# Side-chain swaps in a minibinder against an aminoglycoside phosphotransferase domain

An aspartate in a target loop, met by both a tyrosine and an arginine of the starting binder, marked the site studied here. The target was an aminoglycoside phosphotransferase domain-containing protein from Actinomycetes, and the binder was an 81-residue helical minibinder. All structures and binding outcomes below were computed, and none was measured.

Target sequence: MCPVEVPGAVLRVAGDAWSADTEGLSGQIWRADGCYVKRAATDEHARLRWLGSRFEVPAVLAFEDGWLVLQDVGAPSLAAVEPVRAGTVLGTVLRELHSVPWQECPFDSRVAVAVEKARHNVEAGLVDPDDFDDEHLGTSPEELFEKLVAAAPADEDLVVVHGDFCPPNVLVRPDGSTVVIDVGRLGVADRHHDLALVHRELGEEAAAAFDRAYGLVPDPAKLYWYRLLDEFF

Starting binder: PSEKLRKKKASVIAMIDRFVKKARAMGLPEAVVERALRIKRAFLAELEEVKDNPIKYNYALLTYRYQMKKHIREVRAELHQ

Computed backbone of the complex, before any changes:
Amino acid sequence: MCPVEVPGAVLRVAGDAWSADTEGLSGQIWRADGCYVKRAATDEHARLRWLGSRFEVPAVLAFEDGWLVLQDVGAPSLAAVEPVRAGTVLGTVLRELHSVPWQECPFDSRVAVAVEKARHNVEAGLVDPDDFDDEHLGTSPEELFEKLVAAAPADEDLVVVHGDFCPPNVLVRPDGSTVVIDVGRLGVADRHHDLALVHRELGEEAAAAFDRAYGLVPDPAKLYWYRLLDEFF
Amino acid sequence: PSEKLRKKKASVIAMIDRFVKKARAMGLPEAVVERALRIKRAFLAELEEVKDNPIKYNYALLTYRYQMKKHIREVRAELHQ
Repeated sequence: MCPVEVPGAVLRVAGDAWSADTEGLSGQIWRADGCYVKRAATDEHARLRWLGSRFEVPAVLAFEDGWLVLQDVGAPSLAAVEPVRAGTVLGTVLRELHSVPWQECPFDSRVAVAVEKARHNVEAGLVDPDDFDDEHLGTSPEELFEKLVAAAPADEDLVVVHGDFCPPNVLVRPDGSTVVIDVGRLGVADRHHDLALVHRELGEEAAAAFDRAYGLVPDPAKLYWYRLLDEFF
Repeated sequence: PSEKLRKKKASVIAMIDRFVKKARAMGLPEAVVERALRIKRAFLAELEEVKDNPIKYNYALLTYRYQMKKHIREVRAELHQ
């Protein structure tokens, strides 16, 4: 059963026999016949439209009034793959994404923009200190934000970043081809924006395999700073 | 599993349990709580399955921590719209 306020373009593509997706919040992501439906997905839609001619992402089947209908790729993610092999695949995929020319990307996620969004989130009460990583527990959002500003990198090695790059967001088809999903945070930023999340989410050996395939050893100071940035989002 | 890995397991469980307690206290829809509990059950089942492989064990710890943080972020965003 679908919500009452669904736009006609979405109903024409997805039908009205929806079930709540087990991977998302009840009422925000649904499965329908051969597709996924997301609400409040304007940012993701914009990124998919830009990236879709440049990189392998799910097809956009419809979009209206913040409602997004996406192809159900039907493939498992790298979270189901042996970690060292997952690291190698992730490194290969991210190297390819970071090779997309960033100068034509209209989404700005540079340090100044990211810090201002973090400031807004702190000021709006959207940062819950109980959700901080263990190393930051006990610190107020305002105090942690002061650390963020004080340590901000002066230079940026710009690429198109995914913004949430991790094993669950890379699907692997039976033929070995990959599809990148959940691109709502995609934008122009230092490559360490993605590397920091990957390094946190892959254990040491898988991260080493990632680095070999990606072709760069990350800067530890930037890894720390971009991990700190993520606390505000 | 090593002491380091056991501490990481406890940290993930604490994060999930804190969320469930808070969500219930706030009266959030049961679907929100149920998803967190599904993440917890799948997490514990996978850790038992891979308990003799420290690399896979650590990978599961990191993957499920990410999935739980993502759930928290999605709930937070919905509450503030």

That aspartate was the target's D164, and the binder faced the site mainly with helix 3. Each trial made one swap in the parent, meaning the best design up to that point.

## Trial 1: R73L

Variant R73L showed a large loss in predicted affinity. On helix 3, the binder's R73 had formed a salt bridge with target D164 and rested against R185 and F233, despite sharing R185's positive charge. With leucine, the binder could not be placed reliably, so the new contacts were unknown. A short, neutral side chain cannot pair with D164, which probably explained the loss. R73 stayed.

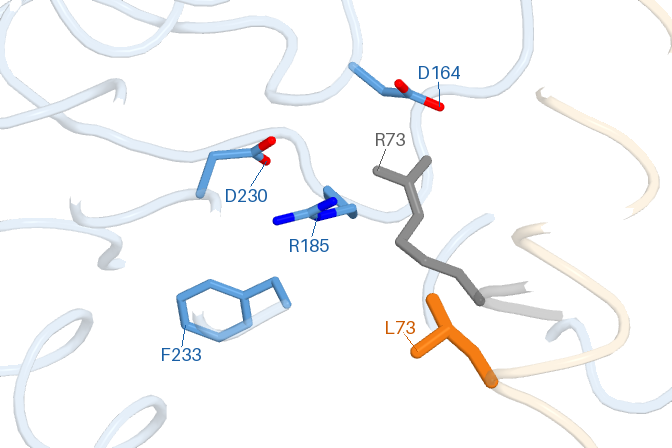
R73L, with the old side chain in gray, the new one in orange, and target D164, R185, D230 and F233 in blue. Only one of the repeated predictions is pictured each time, with dashes for its possible hydrogen bonds; the description keeps to bonds found in a majority of the models.

## Trial 2: M15L

Swapping in M15L was predicted to strengthen binding. The methionine on helix 1 had made no lasting contact with the target, while leucine grazed target D131. The binder's K22 also gained a salt bridge with D131. So light a touch suggested an indirect benefit, perhaps from better seating of helix 1 beside this acidic loop. M15L was carried forward.

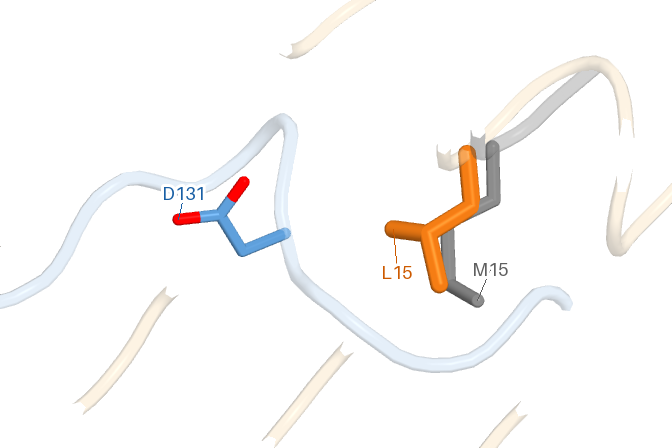
M15L beside target D131.

## Trial 3: E74D

Relative to the parent, E74D was expected to bind about the same. The helix 3 glutamate had leaned on target S26, which the shorter aspartate only just reached. Elsewhere, the binder's I55 gained contact with target E205. With the charge preserved, the lost reach seemed to matter little. The parent kept E74.

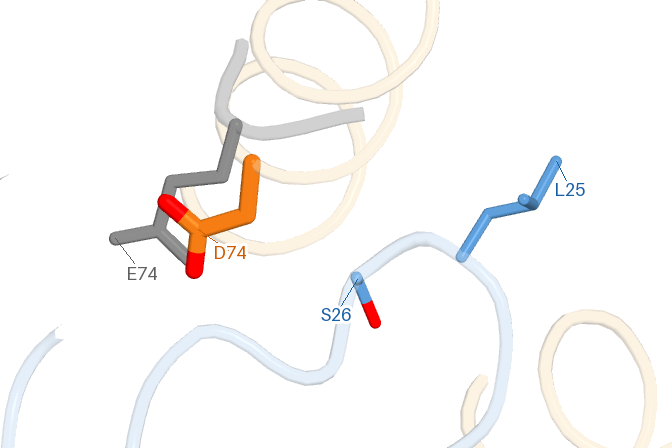
E74D near target L25 and S26.

## Trial 4: I72N

Variant I72N gave a gain in computed affinity. Isoleucine on helix 3 had set a hydrocarbon side chain against target D131. Asparagine kept that contact and added a hydrogen bond to target D128, so its amide plausibly suited the acidic loop better.

The binder's L15 also settled against target D131, its K22 switched salt bridges from D131 to D130, and its R35 paired with target E23. I72N joined the parent.

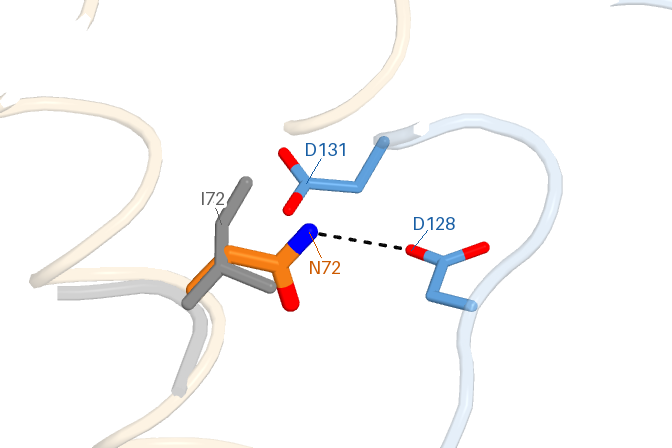
I72N with target D128 and D131.

## Trial 5: R65I

Swapping in R65I left a weaker predicted binder. In the parent, this helix 3 arginine only brushed target D133, and isoleucine found no steady partner. Contacts shifted elsewhere too: the binder's R35 lost its polar links to target E23, while its R76 gained a salt bridge with target D128. Removing a positive charge near an acidic loop may have hurt, although the faint direct contact did not settle the cause. R65 was retained.

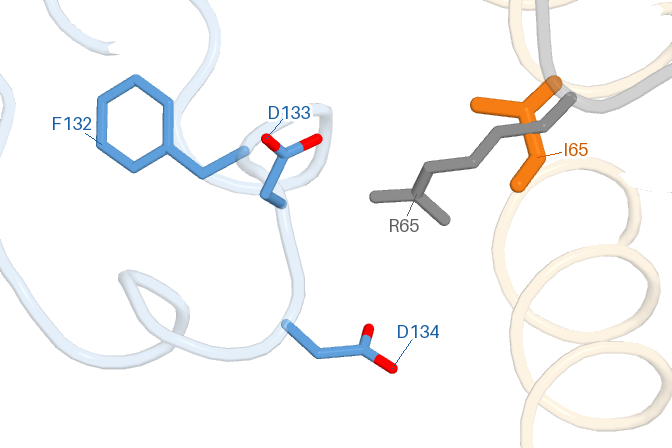
R65I near target F132, D133 and D134.

## Trial 6: L15Y

Compared with the parent, L15Y was predicted to bind worse. Leucine on helix 1 had lain against target D131, and tyrosine did the same while adding a hydrogen bond to it. The contacts therefore did not explain the loss. Since leucine outperformed both methionine and tyrosine, the position may have preferred a compact hydrophobic side chain. L15 stayed.

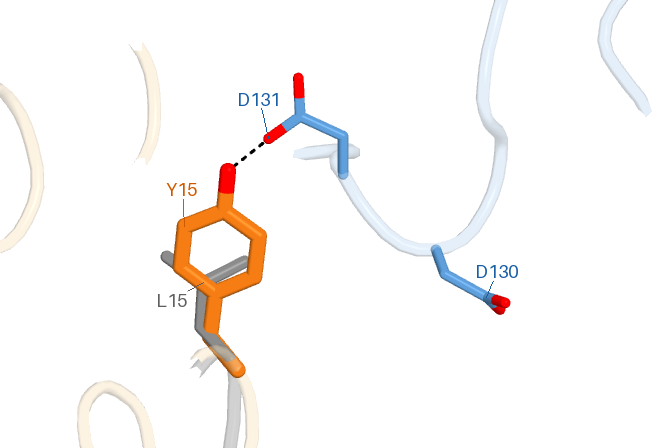
L15Y alongside target D130 and D131.

## Trial 7: R38H

Variant R38H showed essentially no change in modelled affinity. The helix 2 arginine had skimmed target T22, and histidine made no persistent contact. The salt bridge from the binder's R35 to target E23 also disappeared, suggesting that neither interaction contributed much. The swap was not kept.

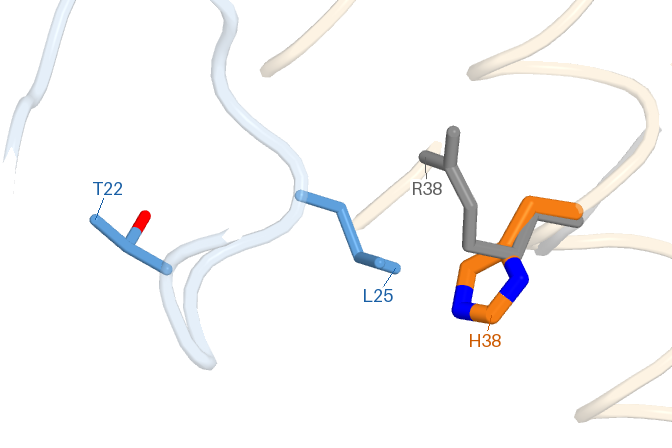
R38H near target T22 and L25.

## Trial 8: N72K

Swapping in N72K was predicted to weaken binding greatly. Lysine kept the helix 3 contact with target D131 and formed a salt bridge there, but gave up asparagine's hydrogen bond to D128. On helix 1, the binder's S11, R18 and K22 lost their respective contacts with target D134, L137 and D130. The longer side chain may have disturbed the fit of the whole loop, at a cost that complementary charge could not repay. N72 remained.

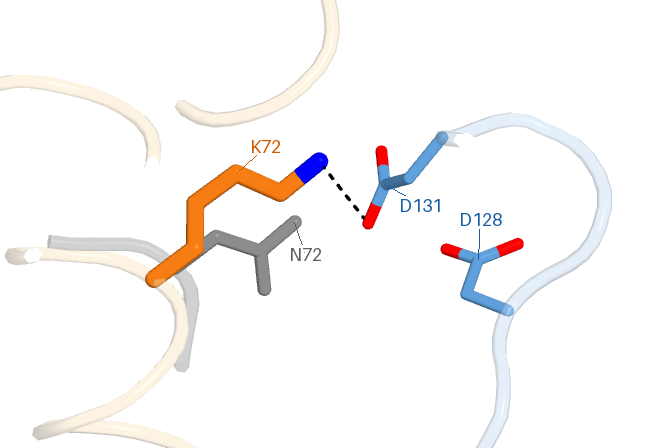
N72K with target D128 and D131.

## Trial 9: Q67Y

Relative to the parent, Q67Y was expected to bind better. Glutamine on helix 3 had made only glancing contact with target E23 and P168, whereas tyrosine sat against P168. Aromatic rings pack well against proline, a likely source of the gain.

The binder's K69 also gained a salt bridge with target D131, and its E74 a hydrogen bond to target S26. Its R35 moved from target T22 and E23 to S26. Q67Y was carried forward.

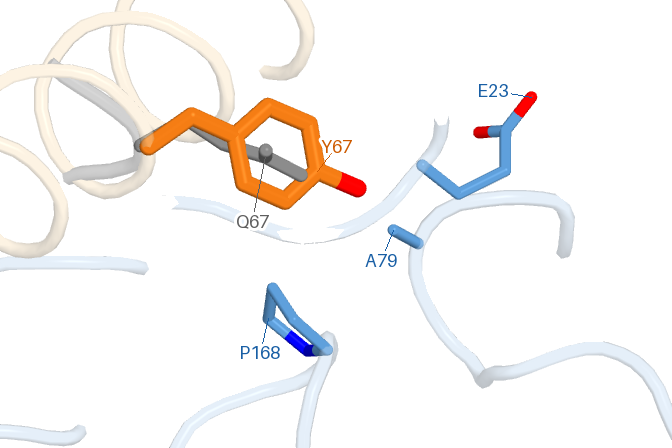
Q67Y with target E23, A79 and P168.

## Trial 10: R35K

Variant R35K left computed affinity about where it was. Arginine on helix 2 had lain along target S26 and G27. Lysine instead rested on L25 and S26 and hydrogen-bonded to their backbone. This loop apparently accommodated either long, positive side chain. The parent kept R35.

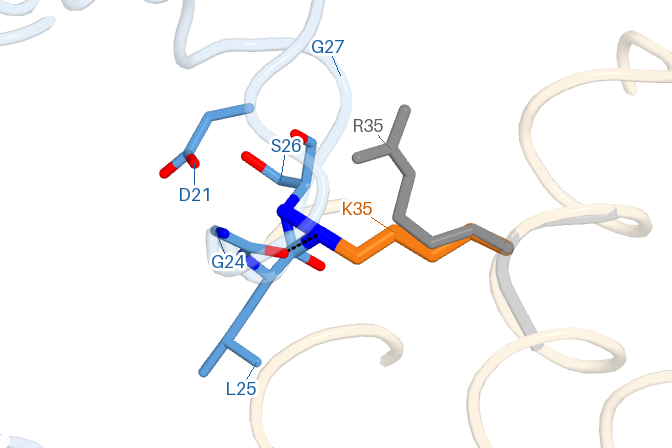
R35K beside target D21, G24, L25, S26 and G27.

## Trial 11: E78A

Swapping in E78A gave a binder predicted to be about as good. Near the end of helix 3, glutamate had made a hydrogen bond to target Q28 and a salt bridge with R39. Alanine merely grazed target L25 and Q28, and the binder's E74 lost its bond to target S26. These polar contacts may have been worth little more than the interactions with water that they replaced. E78 stayed.

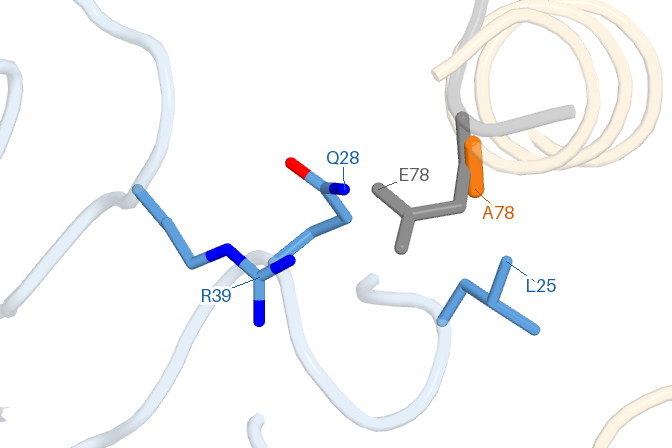
E78A near target L25, Q28 and R39.

## Trial 12: Q81I

Compared with the parent, Q81I was modelled to bind much the same. The binder's last residue traded a faint contact with target A40 for one with Q28, and its E74 again lost the bond to target S26. This terminal position seemed too loosely engaged to matter. The parent was unchanged.

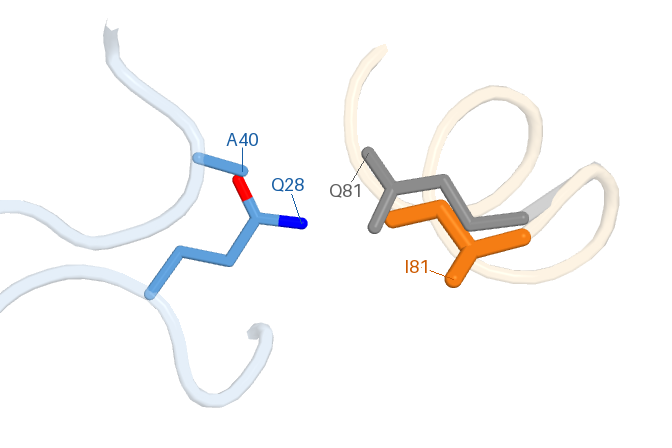
Q81I with target Q28 and A40.

## Trial 13: Y66F

Variant Y66F brought a loss in predicted affinity. The helix 3 tyrosine had hydrogen-bonded to target D164 and N169. Phenylalanine preserved the ring's contacts with target C166, P168 and E201, but no longer engaged D164 or N169. The binder's K69 also lost its salt bridge with target D131. Because the swap removed only the hydroxyl, that group's hydrogen bonds were the likeliest explanation. Y66 was retained.

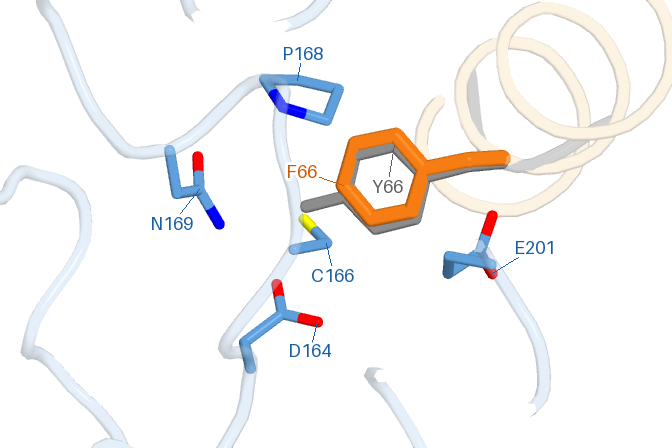
Y66F among target D164, C166, P168, N169 and E201.

## Trial 14: I55E

Swapping in I55E was predicted to leave binding roughly equal. Isoleucine, early in helix 3, had nestled against target P83 and E205. Glutamate gave up that packing and put a negative charge near E205. Meanwhile, the binder's K69 gained a salt bridge with target E231, and its R65 no longer sat near the positive R200 and R227 of the target. These shifts may have offset the local cost. The swap was not kept.

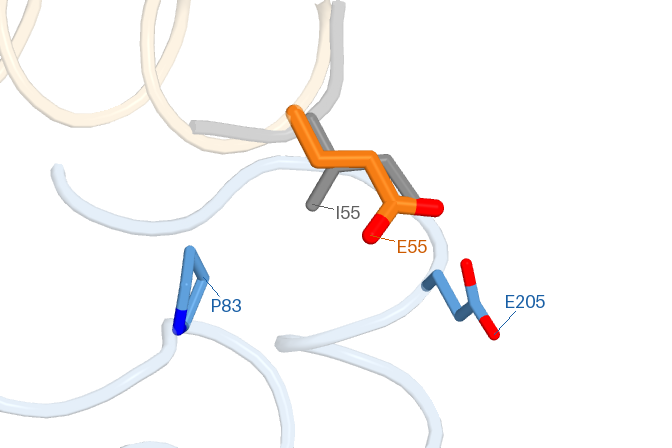
I55E beside target P83 and E205.

## Trial 15: N72Q

Relative to the parent, N72Q was expected to bind worse. Asparagine on helix 3 had hydrogen-bonded to target D128 and D131 while resting against D131. Glutamine, one methylene longer, kept only the bond to D131. The binder's S11, L15 and K22 also lost their respective contacts with target D134, D131 and D130. As with lysine, extra length appeared to spoil the fit. N72 stayed.

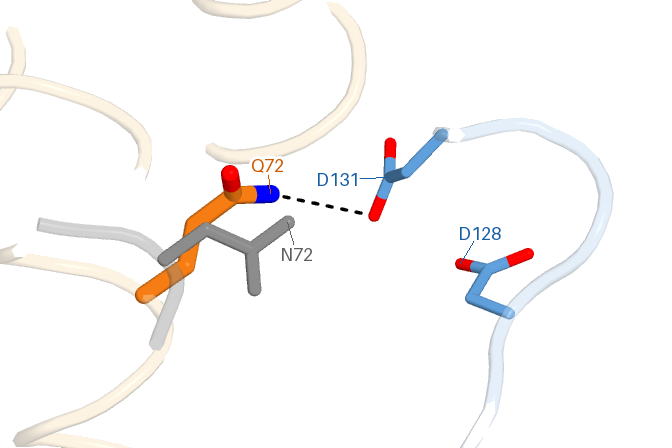
N72Q with target D128 and D131.

## The resulting design

The best design carried M15L/Q67Y/I72N. It was predicted to bind far better than the start, and its interface was modelled with confidence.

Final binder: PSEKLRKKKASVIALIDRFVKKARAMGLPEAVVERALRIKRAFLAELEEVKDNPIKYNYALLTYRYYMKKHNREVRAELHQ

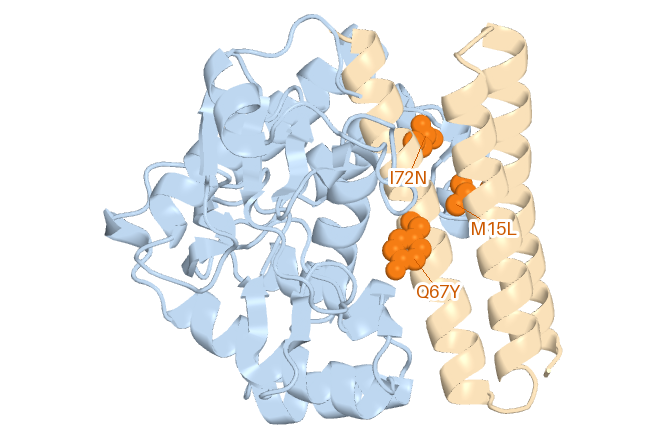
The whole final complex, with the target in pale blue, the binder in pale orange, and side chains differing from the start as orange spheres.

## What the target wanted from a binder

The predictions favored a helix 3 anchored at target D164 by an arginine at binder position 73 and a tyrosine, with its hydroxyl, at 66. Beside them, they favored a tyrosine ring at 67 against target P168.

Along the target's acidic loop from D128 to D134, they favored asparagine at binder position 72, the only residue tried there that bonded to D128. Leucine at 15 and arginine at 65 were also preferred. Binder positions 35, 38, 55, 74, 78 and 81 each tolerated the one alternative tried.

On these predictions, the changes to avoid were aliphatic replacements for R73 or R65, loss of the Y66 hydroxyl, a bulky ring at 15, and longer side chains at 72, even one whose charge complemented the loop.